Client: The target is Cyclin-like domain-containing protein, and the starting binder is an antibody Fv, with residues numbered sequentially along each chain.
Target sequence: MQKESRTVTLQNGKRRIQQLASQMNLNQHCVDTAFNFFKMAVSKQMTRGRKHTHVIAACLYLTCRAEKTPHMLLDFSDVLQVNVYTLGRTYLHLAKELCINLPDVGQ
Starting heavy-chain and light-chain sequences: VH: EVQLQQSGPELVQPGASVKISCKTSGYDITELYIHWVKQSHGKSLEWIGGIKAGTGETSYKQSFKDKATLTVDKSSSTAYMELNSLTSEDSAVYYCATTGGQYWGQGTLVTVSA VL: DILLTQSPAILSVSPGERVSFSCRASQSISSRLHWFQQRINGSPRLLIEYVMVPMSGIPSRFSGSGSGTDFTLTINSVESEDIADYYCQQALRSPYTFGSGTKLEIK

In silico complex, binder last:
């Protein structure tokens, strides 16, 4: 059984980000930003022992928060059919590990 | 960034109607669901209803079905709530907000004078 | 309609103390609960979505917990800027009801 290389992991991740972003009606800038977060997550080995789809959704949600779109965590939960609590934990772990400090939405 | 800018305060007579605007910017309004919330002075928040701005589909709390009418003008990126047959019980601050309360307007004070 | 009962109506504490806000639902709402802060003369501000996921820019002293019918918002070390009213809201189904609120006062 062959291990997935980093290159293959990133290629699959980019494709899945594009697919999910299309379902969420997110533009290419959001795809690129989420992929940058995903590359950082892979370098910190956050995909070990986790479903890549959860990490990918967390990257896109983090992007929505950074780009201040109106998307909510449940929107991703519904599309992926994953418990919103599970995605929430994945997102919080991602934000912490990437040291992302987002400004307040609105005033 | 999504921003919601509401129309200014209204002083109206009993029996009149008022139409509050909620202008969106920073995002395509057709991708938004706009909720409306009432807050009487010193009291909690009360959900009135919501509208899918892209389709015009509405949902209302039962007690507001005959009181409030929600609409959207996509060309001006503005959502509206019309309150009819005003009484003193309708005096409140009214907010528009996106789903989950992620973004809020600044509120519109409606005062119904005797 | 799903009734949300918040207790107590008023919390009065000293700076630096830990405080907890209680919200109880009349029926299970799973994890579909949000917490809002409203400062005097301000619009409501979403603090925590889906029980435990803080919004961007929310200080780490805020946390949420619970599930089903019993939910808690906690500030682990209260600061003067936290003087506000706090509301829970269920997001399971319309009408999306709010709790009656808890006022936080600083001694």
């Amino acid at each position: 059984m062959q291990k997935e290389s980093r290159t293959v992991t990133l290629q699959n991740g980019k494709r899945r980000i594009q697919q999910l972003a299309s379902q969420m009606n997110l533009n290419q800038h959001c795809v690129d930003t989420a992929f940058n977060f995903f590359k950082m997550a892979v370098s910190k080995q956050m995909t070990r022992g986790r479903k890549h789809t959860h990490v990918i959704a967390a990257c896109l949600y983090l992007t929505c928060r950074a780009e201040k779109t109106p998307h909510m965590l449940l929107d991703f939960s519904d599309v992926l059919q994953v418990n919103v609590y599970t995605l929430g934990r994945t997102y919080l772990h991602l934000a912490k590990e990437l040291c992302i400090n987002l400004p307040d939405v609105g005033q | 960034e999504v921003q919601l800018q509401q129309s200014g305060p209204e002083l109206v007579q009993p029996g009149a109607s008022v139409k509050i605007s909620c202008k969106t910017s920073g995002y395509d309004i057709t991708e938004l669901y706009i909720h409306w919330v009432k807050q009487s002075h010193g009291k909690s928040l009360e959900w009135i209803g919501g509208i899918k701005a892209g389709t015009g589909e509405t949902s209302y709390k039962q007690s507001f079905k005959d009181k409030a009418t929600l609409t959207v003008d996509k060309s001006s990126s503005t959502a509206y709530m019309e309150l009819n047959s005003l009484t003193s019980e309708d005096s409140a601050v009214y907010y528009c907000a996106t789903t989950g309360g992620q973004y809020w307007g600044q509120g519109t004070l409606v005062t119904v004078s005797a | 309609d799903i009734l949300l009962t918040q207790s107590p109506a008023i919390l009065s504490v000293s700076p630096g103390e830990r405080v907890s806000f209680s919200c109880r639902a009349s029926q299970s709402i799973s994890s579909r609960l949000h917490w809002f802060q409203q400062r005097i003369n301000g619009s409501p501000r979403l603090l925590i979505e889906y029980v435990m996921v803080p919004m961007s820019g929310i200080p780490s002293r805020f946390s949420g917990s619970g599930s089903g019918t019993d939910f808690t918002l906690t500030i682990n070390s209260v600061e003067s800027e936290d003087i506000a009213d706090y509301y829970c809201q269920q997001a399971l189904r319309s009408p999306y009801t709010f709790g009656s609120g808890t006022k936080l006062e600083i001694k």

Consultant: The structures are computed, and each outcome is a predicted shift in binding, not one measured in the lab.

Client: Take light-chain Y50F first, in CDR-L2. What does removing that hydroxyl do?

Consultant: The swap is predicted to diminish binding, so the baseline stays as it is. In the baseline, Tyr50 packs against target residues Met72, Leu73, Leu74 and Val84. With Phe50, the model no longer places the binder confidently, so there are no new contacts to compare. Phe keeps the aromatic ring and loses only the polar hydroxyl, so that group may matter here, though the listed contacts show only packing.

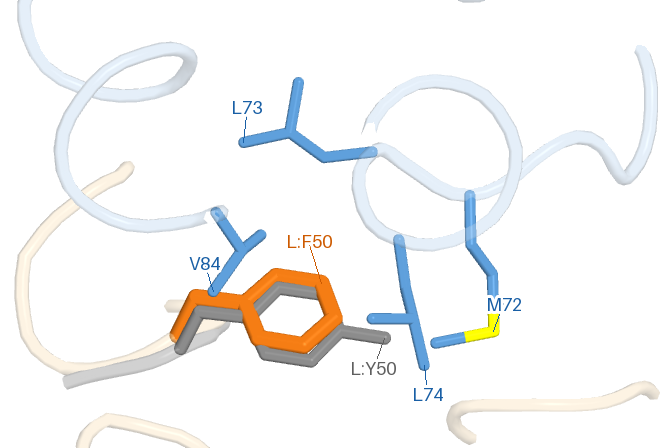
Light-chain Y50F beside target residues Met72, Leu73, Leu74 and Val84, with the old side chain in gray, the new one in orange and the target's residues in blue. Throughout, dashed lines are the polar contacts of just the one model drawn; some don't hold up in repeat predictions, and the text doesn't count them.

Client: Next is heavy-chain Q102F, in CDR-H3. How does an aromatic ring do there?

Consultant: It is predicted to be very harmful, and the baseline doesn't change. Gln102 packs on the target's Pro70 and Met72, and its side chain hydrogen-bonds to the backbone of His71. Phe can't make that hydrogen bond, and the model finds no dependable placement for this design. A likely reason is that a rigid ring suits this spot less well than a slim, flexible side chain.

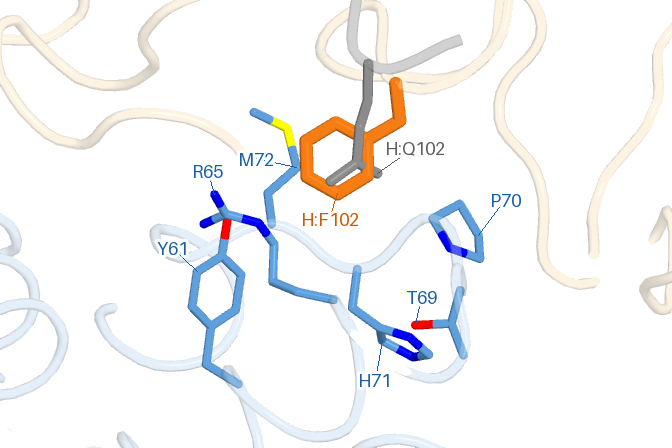
Heavy-chain Q102F beside target residues Tyr61, Arg65, Thr69, Pro70, His71 and Met72.

Client: What about two tyrosines in the same loop, heavy-chain T99Y + Q102Y?

Consultant: The modelled interaction gets much weaker, and the pair is set aside. Thr99 makes only slight contact with the target's Met72, while Gln102 has the packing and hydrogen bond already described. With both tyrosines in place, no trustworthy interface is predicted. Two bulky rings may crowd CDR-H3, but the pair doesn't show which one does more damage.

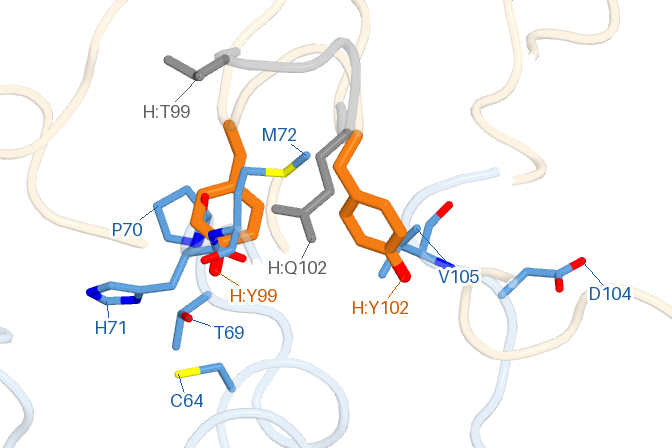
Heavy-chain T99Y + Q102Y, laid onto the earlier design's pose, near target residues Cys64, Thr69, Pro70, His71, Met72, Asp104 and Val105.

Client: Now one swap in each chain: heavy-chain Y27I, in CDR-H1, + light-chain E49N, in the framework just before CDR-L2.

Consultant: Together they are predicted to diminish binding strongly, so neither is carried forward. Heavy-chain Tyr27 packs on the target's Thr69 and Pro70. Light-chain Glu49 hydrogen-bonds to Tyr61, forms a salt bridge with Arg65 and packs on Met72. The modelled pose becomes unreliable once both change. Asn has no charge, so it can't keep the salt bridge, which is a plausible part of the loss. The contribution of Y27I can't be separated from it.

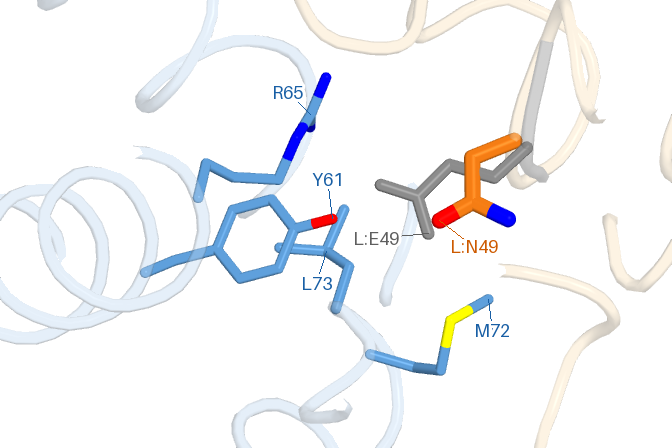
Light-chain E49N, laid onto the earlier design's pose, near target residues Tyr61, Arg65, Met72 and Leu73.

Client: Does heavy-chain T99L, made alone in CDR-H3, fare any differently?

Consultant: It is predicted to be very harmful, and the baseline holds. Thr99 is small and only grazes the target's Met72, so a greasier residue might look like an easy gain. Instead, the model loses confidence in the whole arrangement. The contacts don't explain so large a drop. Leu's extra bulk in a tight loop is one possible cause.

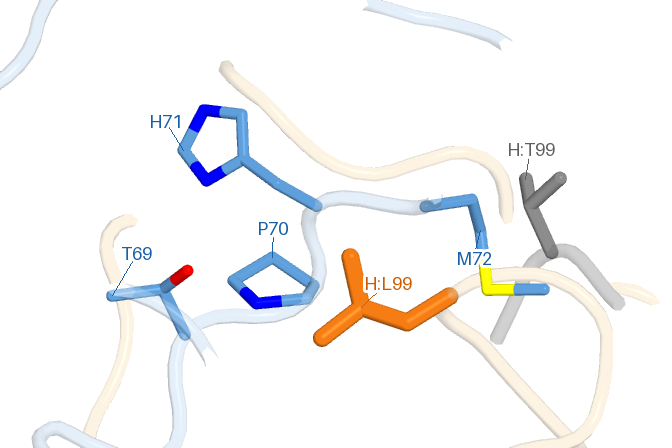
Heavy-chain T99L, laid onto the earlier design's pose, near target residues Thr69, Pro70, His71 and Met72.

Client: Back to position 102 of the heavy chain, this time with Q102M.

Consultant: This swap is predicted to boost binding, and it becomes part of the baseline. Met102 still packs on the target's Pro70 and Met72, as Gln102 does, but the hydrogen bond to the backbone of His71 is gone. Met is nonpolar yet still slim and flexible, so it probably suits these greasy neighbors without the bulk of an aromatic ring.

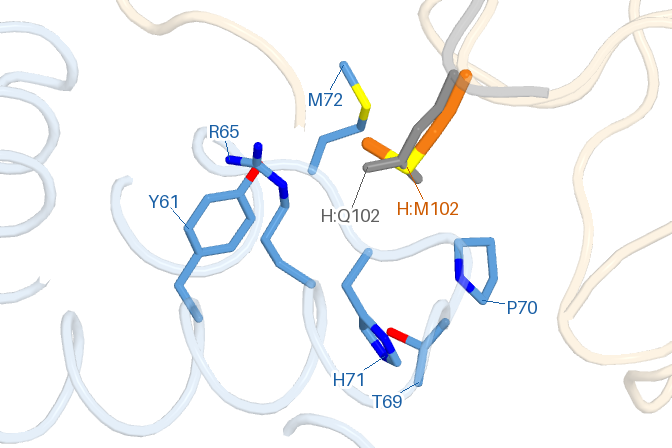
Heavy-chain Q102M beside target residues Tyr61, Arg65, Thr69, Pro70, His71 and Met72.

Client: With Met102 in place, what happens with light-chain M52F + V53I, side by side in CDR-L2?

Consultant: The pair is predicted to be harmless, with binding about level, so the baseline keeps Met52 and Val53. Met52 packs on the target's Tyr85, Gly88 and Arg89; Phe52 keeps all three and adds Leu92. Ile53 packs on Gly88 and Tyr91, just as Val53 does. The extra contact brings no predicted gain in this pairing, and the contacts don't say why.

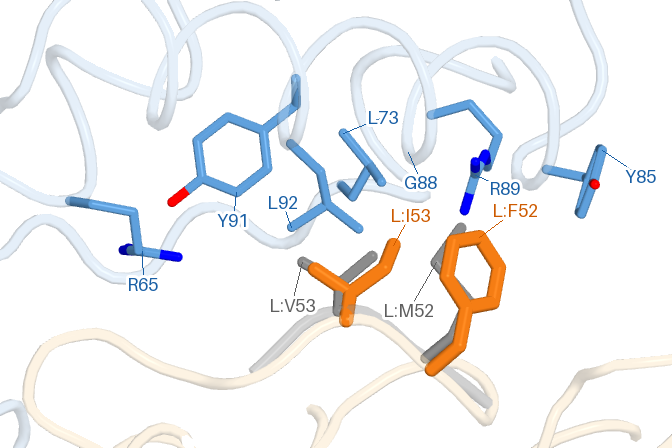
Light-chain M52F + V53I beside target residues Arg65, Leu73, Tyr85, Gly88, Arg89, Tyr91 and Leu92.

Client: And light-chain V53L on its own?

Consultant: The modelled interaction gets weaker, and Val53 stays. Leu53 still packs on the target's Gly88 but trades Tyr91 for Leu92. Contacts elsewhere thin out too: heavy-chain Met102 loses Pro70, light-chain Met52 loses Arg89 and light-chain Pro54 loses Leu92. Size alone can't be the reason, since Ile is as large as Leu and was tolerated here alongside M52F. The different branching of the side chain may matter.

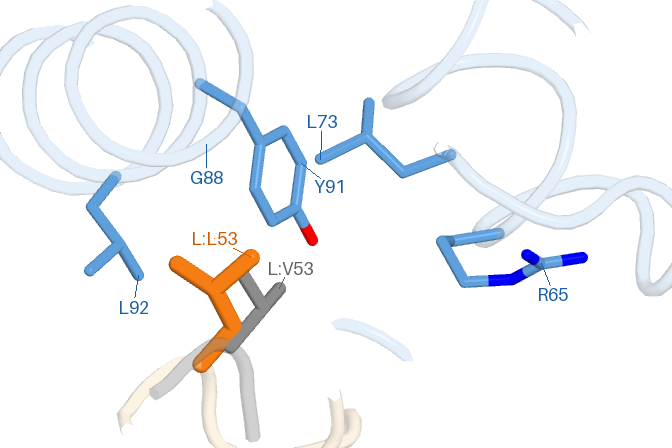
Light-chain V53L beside target residues Arg65, Leu73, Gly88, Tyr91 and Leu92.

Client: How about two tyrosines in CDR-L2, light-chain M52Y + M55Y?

Consultant: They are predicted to be harmful together, and the baseline is unchanged. Tyr52 keeps the target's Tyr85 but loses Gly88 and Arg89. Tyr55 packs on Arg65, where Met55 has only light contact with Arg65 and Tyr61. Light-chain Tyr50 also loses Met72, while heavy-chain Thr99 gains packing on Met72 and Met102 gains it on His71. The thinner contact at position 52 probably contributes, but the two swaps aren't tested apart.

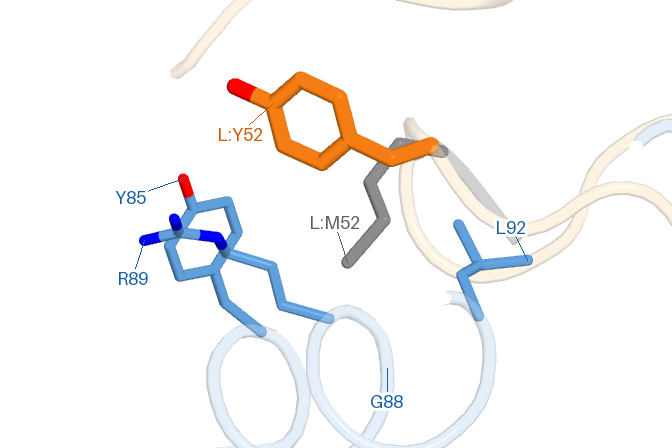
Light-chain M52Y beside target residues Tyr85, Gly88, Arg89 and Leu92.

Client: Suppose light-chain Y50F is paired with V53M, again in CDR-L2.

Consultant: Binding is predicted to diminish greatly, so both positions stay as they are. Tyr50 still packs on the target's Met72, Leu73, Leu74 and Val84, and Val53 on Gly88 and Tyr91. The model can't settle on an interface with both replaced. Y50F is already unfavorable alone in the starting design, so it may well contribute here; what V53M adds is unclear.

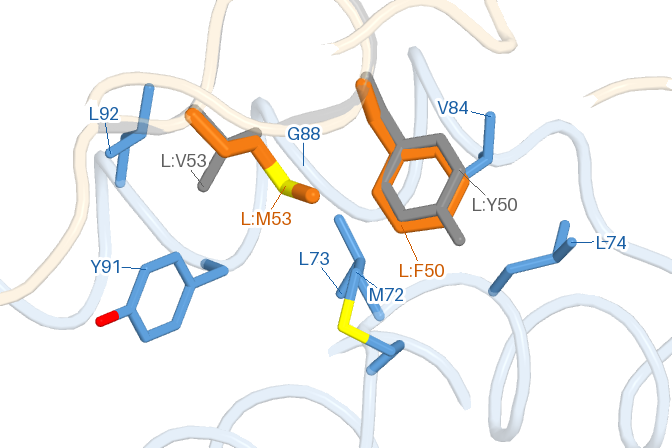
Light-chain Y50F + V53M, laid onto the earlier design's pose, near target residues Met72, Leu73, Leu74, Val84, Gly88, Tyr91 and Leu92.

Client: Light-chain S31M puts a longer, greasier residue in CDR-L1. What does it do?

Consultant: It is predicted to leave binding essentially unchanged, so Ser31 is kept. Ser31 only brushes the target's Val84 and Tyr85, whereas Met31 packs properly on Tyr85. Heavy-chain Met102 also gains Val105, but light-chain Met52 loses Arg89. Those gains and losses may roughly cancel.

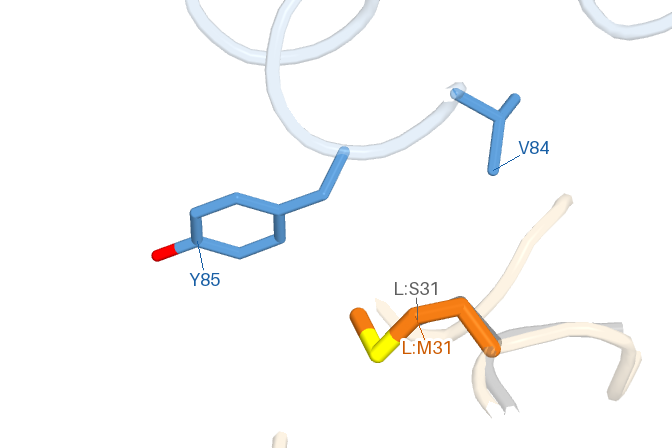
Light-chain S31M beside target residues Val84 and Tyr85.

Client: Another cross-chain pair: heavy-chain L32K, in CDR-H1, + light-chain E49Q, in the framework.

Consultant: This design is predicted to be far weaker, and the baseline stands. Heavy-chain Leu32 packs on the target's Pro70, and light-chain Glu49 hydrogen-bonds to Tyr61. Neither contact can be traced afterward, because no confident complex emerges. Lys places a charge where a greasy side chain met proline, and Gln removes Glu's charge. Either change could hurt, and the pair doesn't say which dominates.

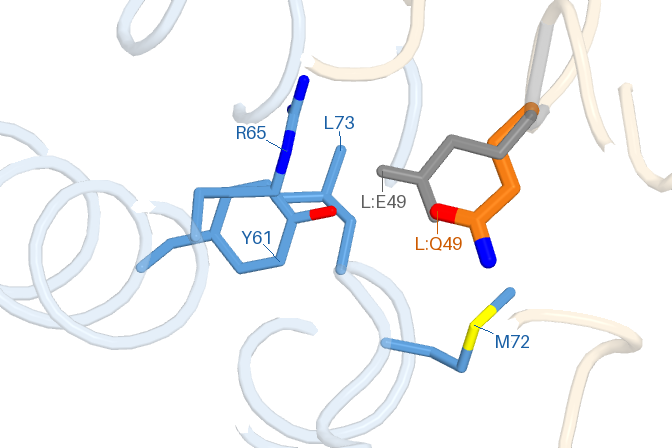
Light-chain E49Q, laid onto the earlier design's pose, near target residues Tyr61, Arg65, Met72 and Leu73.

Client: What does an added negative charge do at the end of CDR-L2, with light-chain S56E?

Consultant: It is predicted to be severely harmful, and Ser56 remains. In the baseline, Ser56 packs on the target's Leu102. The model has no firm placement for the Glu56 design. A charged side chain is a poor match for greasy Leu102, which may be part of the problem, even with positively charged Arg65 nearby.

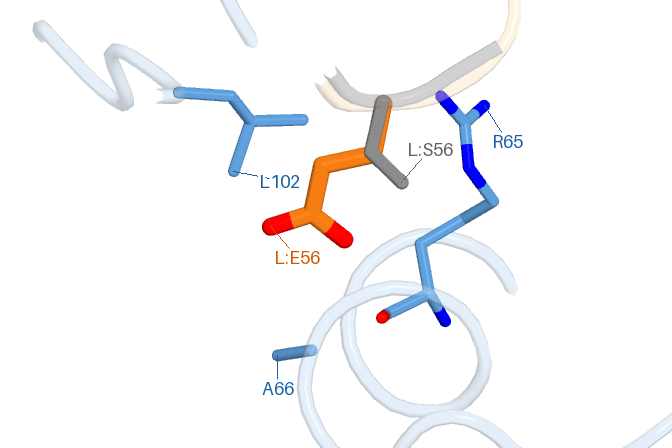
Light-chain S56E, laid onto the earlier design's pose, near target residues Arg65, Ala66 and Leu102.

Client: Now two neighbors turn aliphatic: light-chain E49L + Y50V.

Consultant: The modelled interaction gets much weaker, so the baseline keeps Glu49 and Tyr50. Glu49 hydrogen-bonds to the target's Tyr61, and Tyr50 packs on Met72, Leu73, Leu74 and Val84. With both replaced, the predicted pose falls apart. Leu can't replace Glu's hydrogen bond, a likely cost. Whether Val50 is itself a problem stays open.

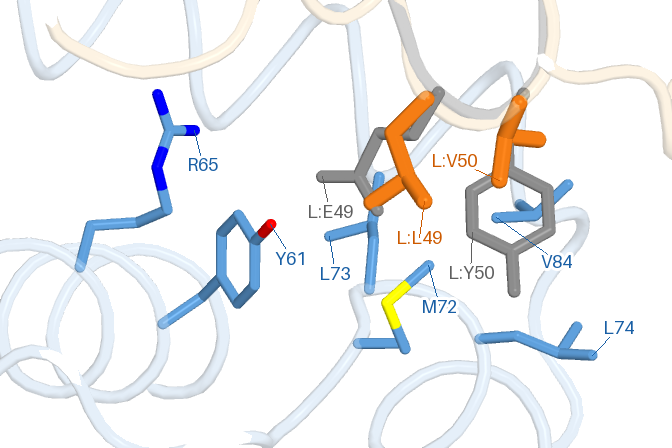
Light-chain E49L + Y50V, laid onto the earlier design's pose, near target residues Tyr61, Arg65, Met72, Leu73, Leu74 and Val84.

Client: And light-chain Y50I, with Glu49 left alone?

Consultant: This swap is predicted to boost binding by a large margin, and it joins Q102M in the baseline. Ile50 keeps packing on the target's Leu73, Leu74 and Val84, though it gives up Met72. Around it, light-chain Arg32 gains a salt bridge with Asp78, heavy-chain Glu31 packs on Asn25, and heavy-chain Met102 trades Pro70 for Val105. Two contacts disappear: heavy-chain Tyr103's hydrogen bond to the backbone of Thr69 and light-chain Met52's packing on Arg89. A compact aliphatic side chain probably suits this greasy patch, and the new salt bridge may help.

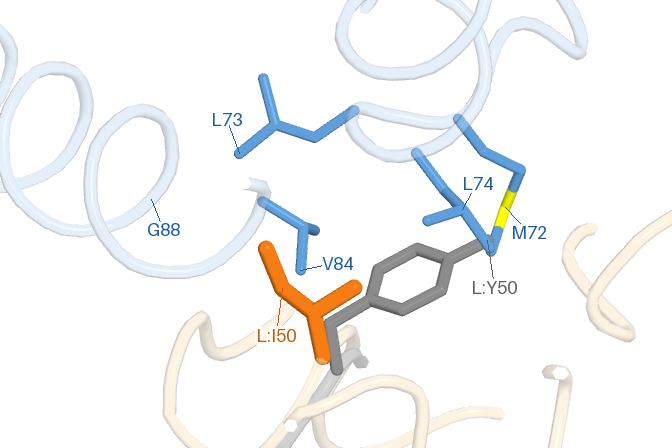
Light-chain Y50I beside target residues Met72, Leu73, Leu74, Val84 and Gly88.

Client: On that baseline, what about light-chain S31G, in CDR-L1, + M52F, in CDR-L2?

Consultant: Together they are predicted to be helpful, and both enter the baseline. Gly31 touches the target's Val84 and Tyr85 only lightly, where Ser31 packs on Tyr85. Phe52 holds Tyr85 and Gly88 and adds Arg89 and Leu92. Heavy-chain Met102 regains Pro70 but loses Val105. Light-chain Val51 now packs on Tyr85, and the backbone of light-chain Gly66 hydrogen-bonds to Tyr85. In exchange, light-chain Val53 loses Leu92, and Ser56 loses its hydrogen bond to the backbone of Pro103. Phe's broader packing is a reasonable explanation, but the pair doesn't isolate it from S31G.

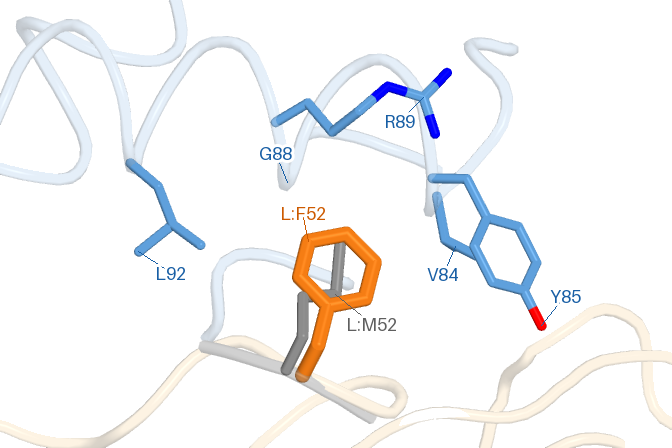
Light-chain M52F beside target residues Val84, Tyr85, Gly88, Arg89 and Leu92.

Client: Which design comes out best overall?

Consultant: It is this last one, with heavy-chain Q102M and light-chain S31G + Y50I + M52F. Its binding is predicted to be far stronger than the starting design's, with a confidently modelled interface.
Final heavy-chain and light-chain sequences: VH: EVQLQQSGPELVQPGASVKISCKTSGYDITELYIHWVKQSHGKSLEWIGGIKAGTGETSYKQSFKDKATLTVDKSSSTAYMELNSLTSEDSAVYYCATTGGMYWGQGTLVTVSA VL: DILLTQSPAILSVSPGERVSFSCRASQSISGRLHWFQQRINGSPRLLIEIVFVPMSGIPSRFSGSGSGTDFTLTINSVESEDIADYYCQQALRSPYTFGSGTKLEIK

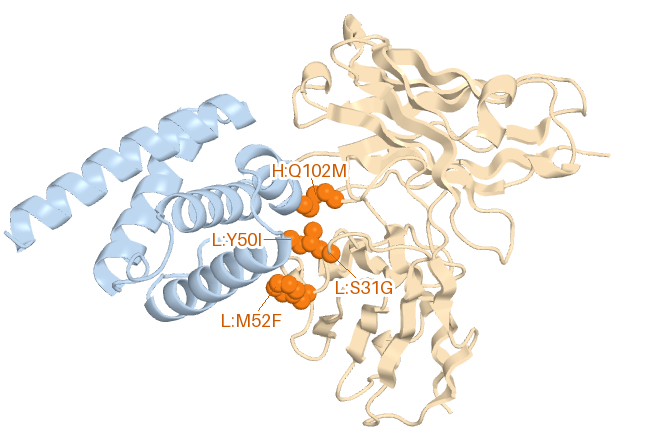
The whole final complex, with the target in pale blue, the binder in pale orange and the side chains that differ from the start shown as orange spheres.

Client: So what does this target want from a binder?

Consultant: The predictions favor greasy side chains of the right shape, held in place by a few polar contacts. At light-chain position 50, facing Leu73, Leu74 and Val84, they favor Ile over Tyr, and Tyr over Phe. Val fails there only alongside E49L, so it isn't ruled out. At heavy-chain position 102, near Pro70 and Met72, slim, flexible Met is favored over Gln. Phe fares badly, as does Tyr when paired with T99Y.

Light-chain position 52 wants broad nonpolar packing along Tyr85, Gly88, Arg89 and Leu92. Phe is neutral in one pair and part of a helpful one, while Tyr appears only in a harmful pair. At light-chain position 53, Val is the safe choice: Leu weakens the prediction, and Ile is tolerated alongside M52F.

Keep light-chain Glu49, which in the final model hydrogen-bonds to Tyr61 and to the backbone of Leu73 and Leu74. Asn, Gln and Leu all accompany large predicted losses, though always with a second swap. Heavy-chain Tyr27 and Leu32, both packing on Pro70, are also best kept, with the same doubt. Light-chain position 31 seems forgiving.

Avoid bulk at heavy-chain Thr99, where Leu alone is very harmful, and avoid a negative charge at light-chain Ser56. Above all, don't count contacts alone: Met102 gives up a hydrogen bond and is still predicted to improve binding.